Designing a nanobody against an Achromobacter IucA/IucC-like protein

The site on this target, an aerobactin siderophore biosynthesis IucA/IucC-like C-terminal domain-containing protein from Achromobacter, mixes aromatic rings, charged side chains and exposed backbone across helices and loops. A binder has to cover the oily parts while finding partners for any polar groups it takes out of water. The binder here is a nanobody of 121 residues. Every structure and outcome below comes from computer prediction, and none is measured.

Target sequence: MCAGTLRGNSTMIPVLAPLFPGDWAAHGDGVALAGENACGQPTVAQLLEDAEALPLILARQARHFGAAALAPVASVWTLTYFWRLLPPVAAAASVLQRVLPTAARQVKPQFDGDGAVLRLLIPHDGQAQPGRDTHARYAPLLHEHLEPLATRLAQCARLSPKITWGNVARYLDLTLSQLMQAMPGNSQLAQDRALLLDAPLWRGEPNPMYRAPREVLRDTPQGPRARALLRRCCLYYMLPGHGYCDLCPLSAPNRPTRETRGA

Starting nanobody: EVQLVESGGGLVQAGGSLRLSCAASGRTASLFDMGWFRQAPGKERTFVARILLPLGDTYYADSVKGRFTISRDNAKNTVYLQMNSLKPEDTAIYYCAASRPGRSKLSPDYWGQGTQVTVSS

Computed backbone of the complex, before any changes:
């Protein structure tokens, strides 16, 4: 393991570079190959299993915000995680049909001094798996990494898994929609996005990333325009000084009435 | 490193409008959430507006809500603040700010040099 076949320093994964051109380039940097100097660093799995590691990381994030409640801190913390993890992994899986080694036992996170995720290190650049369906190509990410993470955050920060999966869905949506704009004829990419985000079931169970967006009208200089609300609130509004965003489903202007709540 | 350069400040009559611009440059500029703060004479710098990259969701201070609009041109890495119905109390140096996602938007990672806005009564 420590004398692995991948050499050199932590670097961007070269096979992904063509997928992140121009203004997107930095989005591809969130996941990198581990060098020999990363050999002793803990994996995500080790951090999730340790009784103190994730709580201490979240405590640093709480101090950064001056916040007492851990659930909103943990939710916002996952944004530092998912903006680094999800773009490169989803681009590999949906454009290249390449499965990166993203199980929690394989990934080594790097944090800044406040506990925010800077980068995630993986041991190799994965394997092309043409012909494997969407579920199989995403299973290491969803079931062997994100599911354990969501479970541990619920335990140590009382963060509902629905919110965690809502935050996952927003970054998958960002990534896959941007790639679809760049490659409008790519049917596998379009199918992956539809199955991940727009299907109510995933392997026969309720899809935690699914929520048909609700639209509201917003005034613009050109008249009322429909805006899609966020599928789940990320709880930023609960942090000192941060307030509701214009798309938060929990803000008073955006909440459904009692007559529409059950629809 | 990210560099932020503001423009568009100036003198305007109460009730008038101005549009501020902030050009972001640097290898990682496209990753950052962007926003505006202002500092009135003798006062602390306070939040005005921000726009978050993942979905373009926006936030406004109560004192400017309905009058100011933040927007972003991703092709130019430029954020704008359209200021309408200006009041003398909007007089301040306006600062562009950039922050990484999931970080406090009250403690940005990068600041511009500021641009003066003066609203005469």
């Amino acid at each position: 393991m420590c004398a692995g076949t991948l050499r050199g320093n932590s670097t961007m994964i070269p096979v992904l570079a063509p997928l992140f051109p121009g203004d997107w380039a930095a989005h591809g940097d969130g996941v990198a190959l581990a060098g020999e100097n990363a050999c002793g660093q803990p994996t995500v799995a080790q951090l999730l299993e340790d009784a103190e590691a994730l709580p201490l990381i979240l405590a640093r994030q709480a101090r950064h915000f001056g916040a007492a409640a851990l659930a909103p801190v943990a939710s916002v913390w996952t944004l530092t995680y998912f903006w680094r993890l999800l773009p490169p992994v989803a681009a590999a899986a949906s454009v290249l049909q390449r499965v990166l080694p993203t199980a929690a036992r394989q990934v080594k996170p790097q944090f800044d001094g406040d506990g925010a995720v800077l980068r995630l290190l993986i041991p190799h650049d994965g394997q092309a798996q043409p012909g494997r369906d969407t579920h199989a190509r995403y299973a290491p990410l969803l079931h062997e990494h994100l599911e354990p993470l969501a479970t541990r955050l619920a335990q140590c920060a009382r963060l509902s898994p629905k919110i965690t999966w809502g935050n996952v869905a927003r970054y998958l949506d960002l990534t896959l929609s941007q790639l679809m704009q760049a490659m409008p004829g790519n049917s596998q990419l379009a199918q992956d996005r539809a199955l991940l985000l727009d299907a109510p079931l995933w392997r026969g169970e309720p899809n935690p990333m699914y929520r048909a967006p609700r639209e509201v009208l917003r005034d613009t200089p050109q008249g009322p325009r429909a805006r899609a609300l966020l599928r789940r609130c990320c709880l930023y509004y609960m942090l000192p000084g941060h307030g509701y965003c214009d798309l938060c489903p929990l803000s008073a202007p955006n909440r459904p009435t009692r007559e529409t709540r059950g629809a | 490193e990210v560099q932020l350069v503001e423009s568009g400040g100036g003198l305007v009559q109460a009730g008038g409008s101005l549009r501020l611009s902030c050009a972001a440059s640097g290898r990682t500029a496209s990753l950052f959430d962007m926003g505006w703060f202002r500092q009135a004479p003798g006062k602390e710098r306070t939040f005005v507006a921000r726009i978050l990259l993942p979905l373009g969701d926006t936030y406004y201070a109560d004192s400017v809500k309905g009058r100011f609009t933040i927007s972003r041109d991703n092709a130019k890495n430029t954020v704008y603040l359209q200021m309408n119905s200006l009041k003398p109390e909007d007089t301040a140096i306006y600062y562009c700010a950039a922050s990484r996602p999931g970080r406090s938007k009250l403690s940005p990672d990068y600041w511009g040099q500021g641009t003066q806005v003066t609203v005469s009564s």

Residues are numbered sequentially along each chain, without an antibody numbering scheme. In the starting model, all three binding loops, CDR1, CDR2 and CDR3, meet the target. Each mutant is made from the running best and compared with it, beginning with the starting design.

The binder's Leu52 in CDR2 rests on target Tyr236, and its Leu106 in CDR3 lies against target Gly241 and His242. Aspartate in place of Leu52, with phenylalanine in place of Leu106, would impair predicted recognition. True?

Prediction: True, and severely. The model finds no reliable placement for this mutant. A charge at a nonpolar contact and a bulkier side chain against the target loop could each be costly, but their effects cannot be separated here.

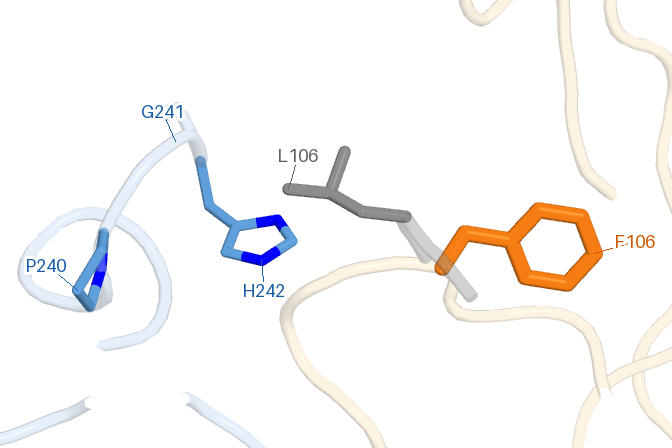
Phenylalanine (orange) in place of the binder's Leu106 (gray), with target Pro240, Gly241 and His242 in blue. These views use one predicted model apiece and draw its polar contacts as dashes; the discussion ignores those that don't recur across predictions.

Does lysine in place of the binder's Leu106, the neighbor of target Gly241 and His242, strengthen or weaken the modelled complex?

Prediction: It weakens it greatly. The docking is too uncertain to assign new contacts. A long, charged side chain is probably a poor substitute for compact, nonpolar leucine against this loop.

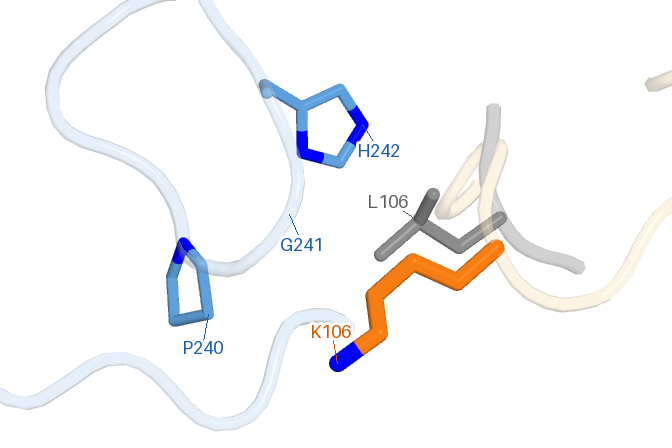
Lysine in place of the binder's Leu106, with target Pro240, Gly241 and His242.

The binder's Leu53, in CDR2, has no consistent contact with the target. Does the mutant with isoleucine in place of Leu53 lose predicted affinity?

Prediction: Yes, affinity is expected to fall, and the nanobody's position becomes uncertain. Isoleucine branches closer to the backbone and might alter the loop's shape, but the contacts do not explain the loss.

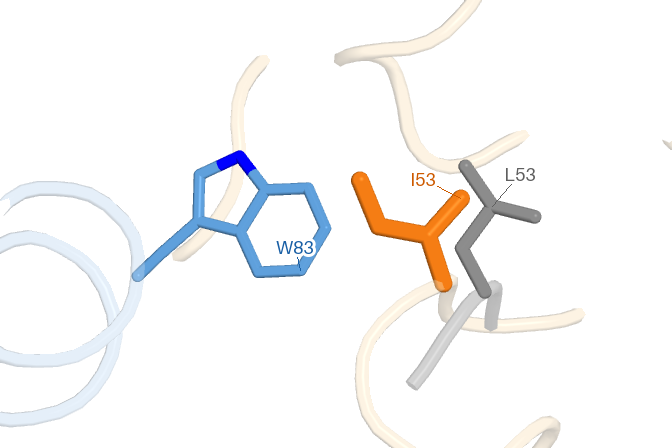
Isoleucine in place of the binder's Leu53, with target Trp83.

Is glycine in place of the binder's Leu106, which touches target Gly241 and His242, an improvement over the running best?

Prediction: No, it is a large step backward, with no trustworthy arrangement of the complex. Glycine removes the side chain and frees the backbone, so lost packing and a looser CDR3 are both plausible causes.

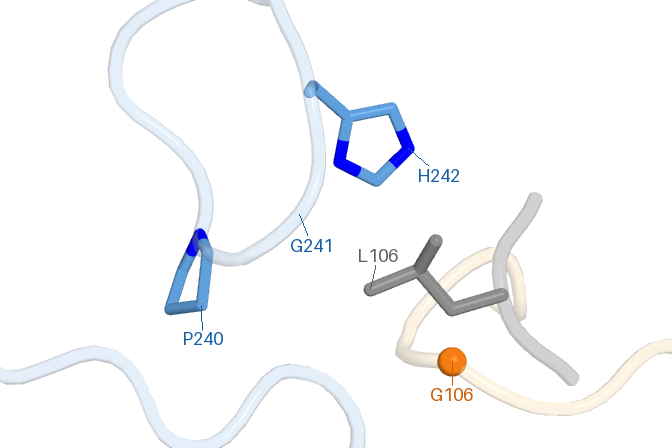
Glycine in place of the binder's Leu106, with target Pro240, Gly241 and His242.

Put plainly, does glutamine in place of the binder's Leu106, at that same contact with target Gly241 and His242, help or harm predicted binding?

Prediction: It harms it, and the model cannot place the nanobody with confidence. Glutamine is near leucine in size but polar, which suggests that filling the space is not enough.

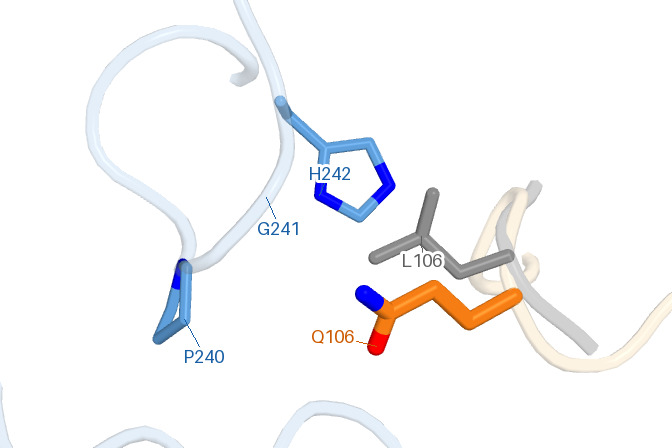
Glutamine in place of the binder's Leu106, with target Pro240, Gly241 and His242.

The binder's Tyr59, in CDR2, lies along target Gly243, Tyr244 and Cys245. Methionine in place of Tyr59 would impair predicted recognition. True?

Prediction: True, recognition would be impaired. No dependable set of new contacts emerges. A flat, rigid ring likely covers this stretch of loop better than a narrow, flexible chain.

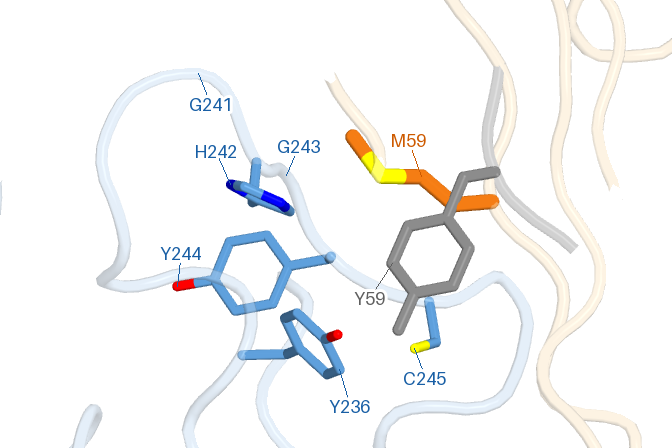
Methionine in place of the binder's Tyr59, with target Tyr236 and the loop from Gly241 to Cys245.

The binder's Leu31 in CDR1 touches target Ala26, His27 and Trp83, while its Leu106 meets target Gly241 and His242. Does tyrosine in place of Leu31, with phenylalanine in place of Leu106, strengthen or weaken the modelled complex?

Prediction: It weakens it greatly, leaving the binding geometry unresolved. Both edits put rings where leucines sit, so crowding is possible, though neither can be blamed alone. The starting design is still the running best.

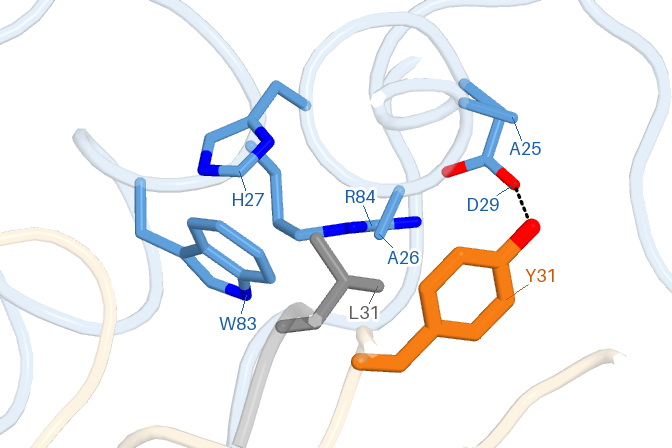
Tyrosine in place of the binder's Leu31, with target residues including Ala26, His27 and Trp83.

The binder's Asp33, in CDR1, makes no lasting contact with the target. Does the mutant with glutamate in place of Asp33 lose predicted affinity?

Prediction: No, it gains a great deal of computed affinity. Glu33 forms a hydrogen bond with target Tyr236, probably because its extra methylene carries the same charge farther out. The nanobody also shifts, bringing its Phe32 onto target Leu79, Thr80 and Trp83. In exchange, binder Ser30 loses its hydrogen bond to the backbone of target Asp23, and binder Leu31 leaves target Ala26 and Trp83. The new bond and the aromatic packing may both contribute. Glu33 is carried forward.

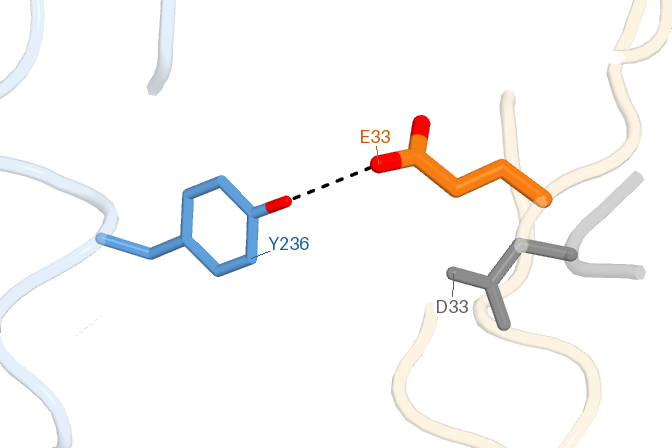
Glutamate in place of the binder's Asp33, with target Tyr236.

The binder's Lys105, in CDR3, now sits against target Gly241 and His242 and hydrogen bonds to the backbone of that glycine. Is proline in place of Lys105 an improvement over the running best?

Prediction: Yes, an improvement. Pro105 gives up the hydrogen bond but nestles against target Phe65, Tyr236 and His242. Binder Arg50 gains packing and a hydrogen bond with target His242, and binder Leu106 comes against target Gly241. Proline's small nonpolar ring likely suits these aromatic neighbors and may stiffen CDR3. Pro105 joins Glu33 in the running best.

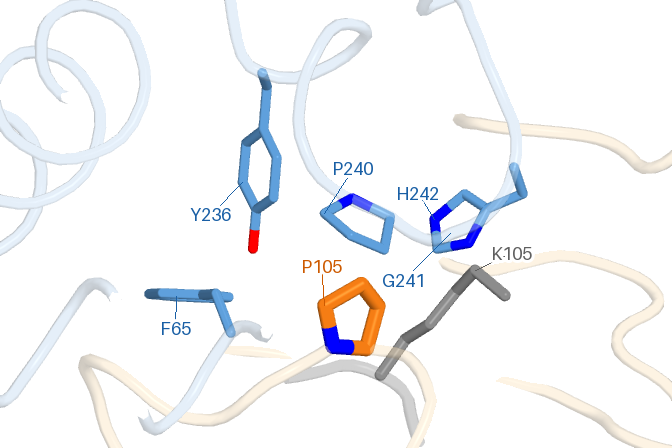
Proline in place of the binder's Lys105, with target Phe65, Tyr236 and Pro240 to His242.

The binder's Ala29, in CDR1, touches target Ala26. Put plainly, does phenylalanine in place of Ala29 help or harm predicted binding?

Prediction: It harms it. Phe29 finds no lasting partner, and binder Phe32 comes away from target Leu79, Thr80 and Trp83. Binder Leu31 and Pro54 pick up target Ala26 and His27 respectively, and binder Arg50 hydrogen bonds to target Tyr236. The large ring probably rearranges CDR1, trading away more valuable packing than it brings.

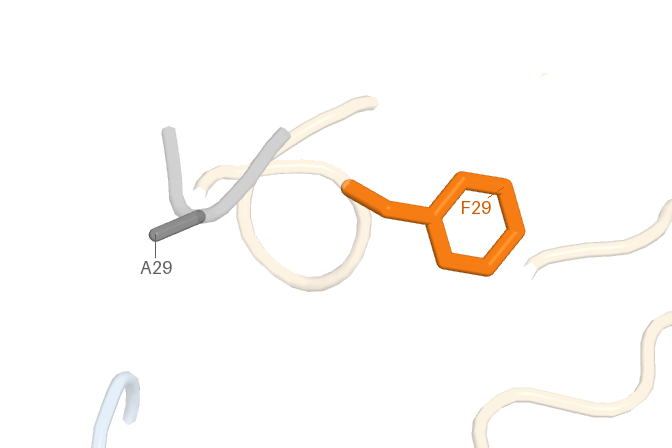
Phenylalanine in place of the binder's Ala29, with the old binder laid onto the new pose and no target residue close enough to draw.

The binder's Pro105 lies among target Phe65, Tyr236 and His242. Glutamate in place of Pro105 would impair predicted recognition. True?

Prediction: True, by a wide margin. Glu105 touches only target Gly241. Binder Arg50 loses its hydrogen bond to target His242, and binder Pro101 and Leu106 leave target Trp83 and Gly241 respectively, although binder Asp57 gains target Cys245. Like lysine, glutamate is flexible and charged, and it seems to fit this aromatic patch less well than proline.

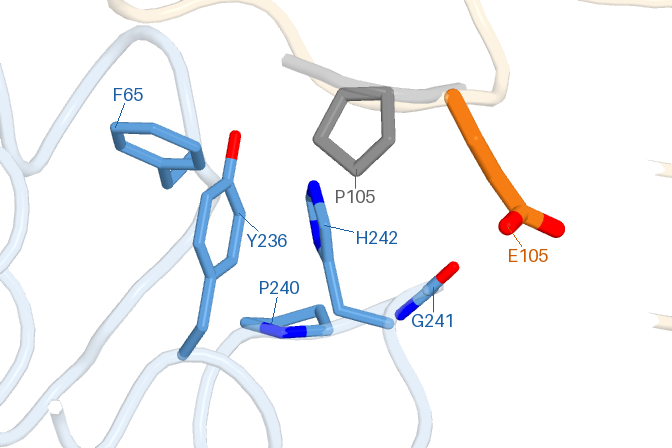
Glutamate in place of the binder's Pro105, with target Phe65, Tyr236 and Pro240 to His242.

The binder's Phe32 covers Leu79, Thr80 and Trp83 on a target helix. Does leucine in place of Phe32 strengthen or weaken the modelled complex?

Prediction: It weakens it. Leu32 keeps only target Trp83. Binder Arg50, Leu52 and Pro101 lose their packing with target His242, Tyr236 and Trp83 respectively, while binder Leu106 gains target His242. Leucine is nonpolar too, but apparently lacks the breadth to span this helical face.

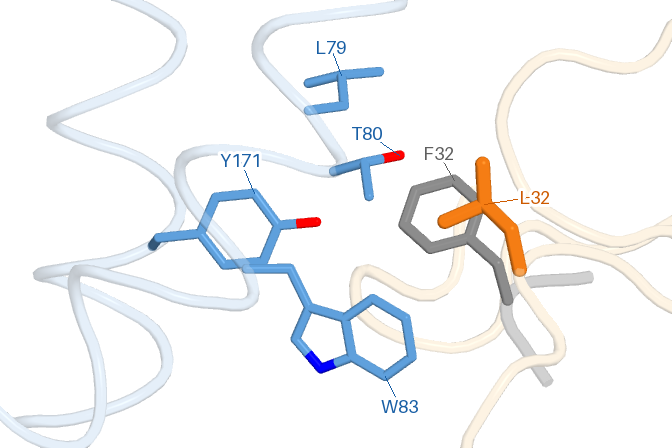
Leucine in place of the binder's Phe32, with target Leu79, Thr80, Trp83 and Tyr171.

The binder's Pro54 in CDR2 touches target Trp83 and Tyr171. Its Ser104 in CDR3 touches target Phe65 and uses its backbone to hydrogen bond with target His64. Does the mutant with tryptophan in place of Pro54 and valine in place of Ser104 lose predicted affinity?

Prediction: Yes, computed affinity drops sharply. Trp54 spreads over target Trp24, His27, Trp83, Pro87, Tyr171, Leu174 and Gln178, hydrogen bonding to the last. Val104 rests on target His64 but loses the backbone bond and the contact with target Phe65. Binder Asp57 gains target Cys245, and binder Leu106 leaves target Gly241. Either the bulky indole or the branched valine could be responsible, but a broader footprint evidently guarantees nothing.

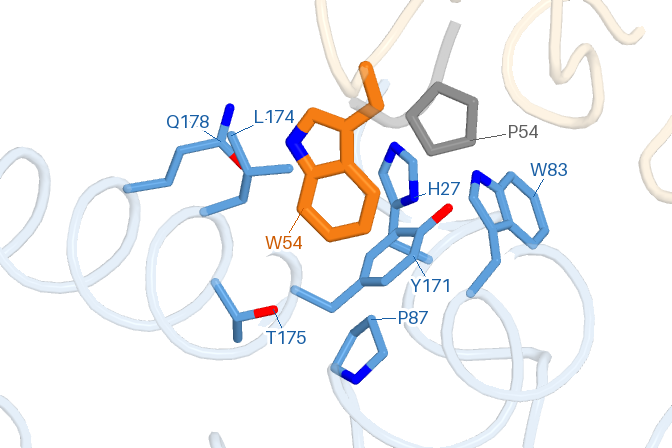
Tryptophan in place of the binder's Pro54, with target residues including His27, Trp83, Tyr171 and Gln178.

The binder's Leu106 currently touches target Gly241. Is phenylalanine in place of Leu106, as the only edit, an improvement over the running best?

Prediction: No, it is a step backward. Phe106 touches the same glycine, so the contacts offer no explanation. Taken with the lysine, glycine and glutamine mutants, this suggests that leucine's shape matters along with its nonpolar character.

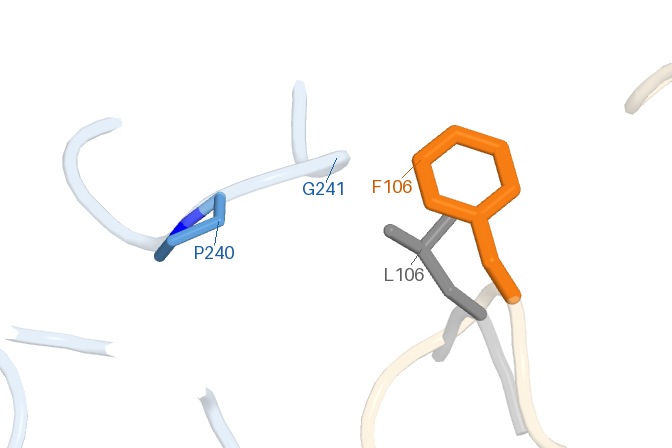
Phenylalanine in place of the binder's Leu106, with target Pro240 and Gly241.

The binder's Tyr59 now rests on target Tyr236, Tyr244 and Cys245. Put plainly, does lysine in place of Tyr59 help or harm predicted binding?

Prediction: It harms it. Lys59 lies instead against target His242 and Gly243 and hydrogen bonds to the backbone of target Gly241, while binder Arg50 loses its bond to target His242. As with methionine, a flexible chain seems unable to replace the ring's packing.

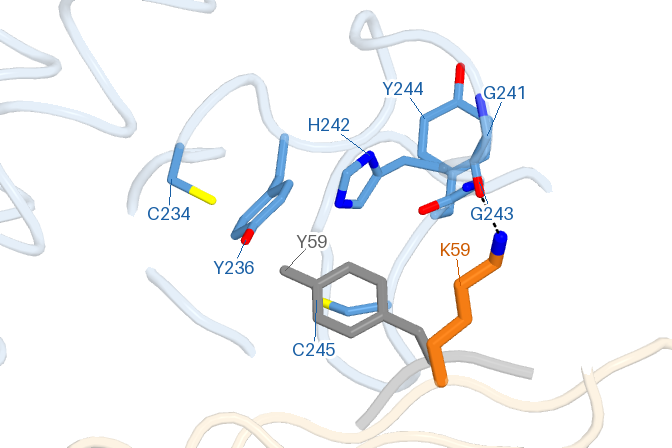
Lysine in place of the binder's Tyr59, with target Cys234, Tyr236 and the loop from Gly241 to Cys245.

The binder's Leu53 still has no regular target partner, and its Pro101 in CDR3 sits on target Thr80 and Trp83. Isoleucine in place of Leu53, with glycine in place of Pro101, would impair predicted recognition. True?

Prediction: Not true; recognition would improve. Ile53 likewise makes no lasting contact, and Gly101 only grazes target Thr80 and Ala116. However, the backbone of binder Gly102 gains hydrogen bonds to target Gln61 and Thr80. Binder Ser104 takes over from binder Arg103 in packing against target His64, and binder Phe32 loses target Thr80. Glycine may let CDR3 bend toward those polar partners, but neither edit is tested alone on this background, so the credit belongs to the pair. Both are carried forward.

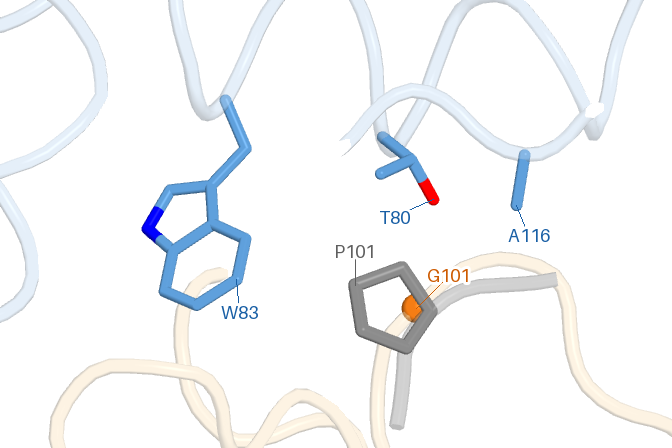
Glycine in place of the binder's Pro101, with target Thr80, Trp83 and Ala116.

In this running best, the binder's Pro54 touches target Trp83. Does tyrosine in place of Pro54 strengthen or weaken the modelled complex?

Prediction: It does neither to any clear degree. Tyr54 reaches target His27, Trp83, Pro87, Tyr171 and Leu174 and hydrogen bonds to target Thr175, but binder Glu33 loses its bond to target Tyr236. The gain and loss may roughly cancel. Pro54 stays.

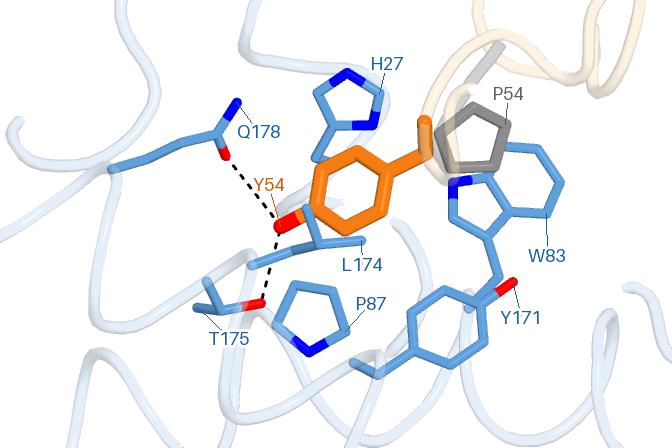
Tyrosine in place of the binder's Pro54, with target residues including His27, Trp83, Tyr171 and Thr175.

The best design overall has glutamate in place of Asp33, isoleucine in place of Leu53, glycine in place of Pro101 and proline in place of Lys105. It is predicted to bind far better than the start, and its interface is modelled with confidence.

Final nanobody: EVQLVESGGGLVQAGGSLRLSCAASGRTASLFEMGWFRQAPGKERTFVARILIPLGDTYYADSVKGRFTISRDNAKNTVYLQMNSLKPEDTAIYYCAASRGGRSPLSPDYWGQGTQVTVSS

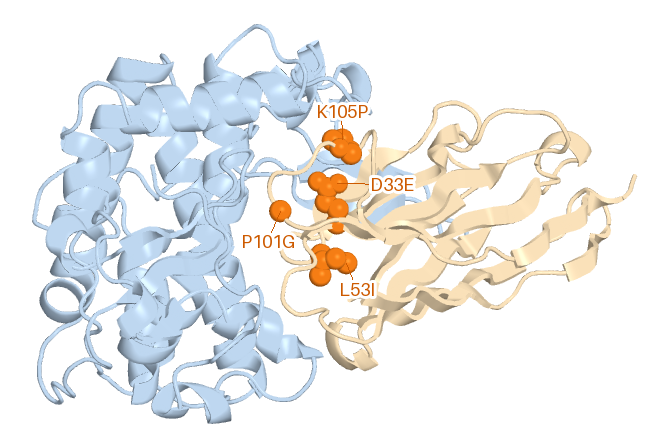
The whole final complex, with the target pale blue, the binder pale orange and the side chains that differ from the start as orange spheres.

Against this target, the predictions favor side chains matched closely in shape to their neighbors. On the binder, that means the ring of Phe32 against target Leu79 and Trp83, the reach of Glu33 to target Tyr236, and the flat face of Tyr59 along target His242 to Cys245. In CDR3 they favor compact Pro105 against target Phe65 and His242, and aliphatic Leu106 against target Pro240 and Gly241. They also favor binder Gly101 paired with Ile53, a combination in which the CDR3 backbone bonds to target Gln61 and Thr80. Salt bridges from binder Arg103 to target Asp112 and Asp114, and from binder Asp57 to target Arg170, also appear in the modelled interface, though no mutant tests them.

The predictions disfavor a large ring at binder position 29, a smaller aliphatic residue at 32, flexible chains at 59, charges at 105 and every replacement tried at 106. Larger aromatics at 54 bring no predicted gain in the mutants that carry them, so new contacts should be weighed against those lost elsewhere.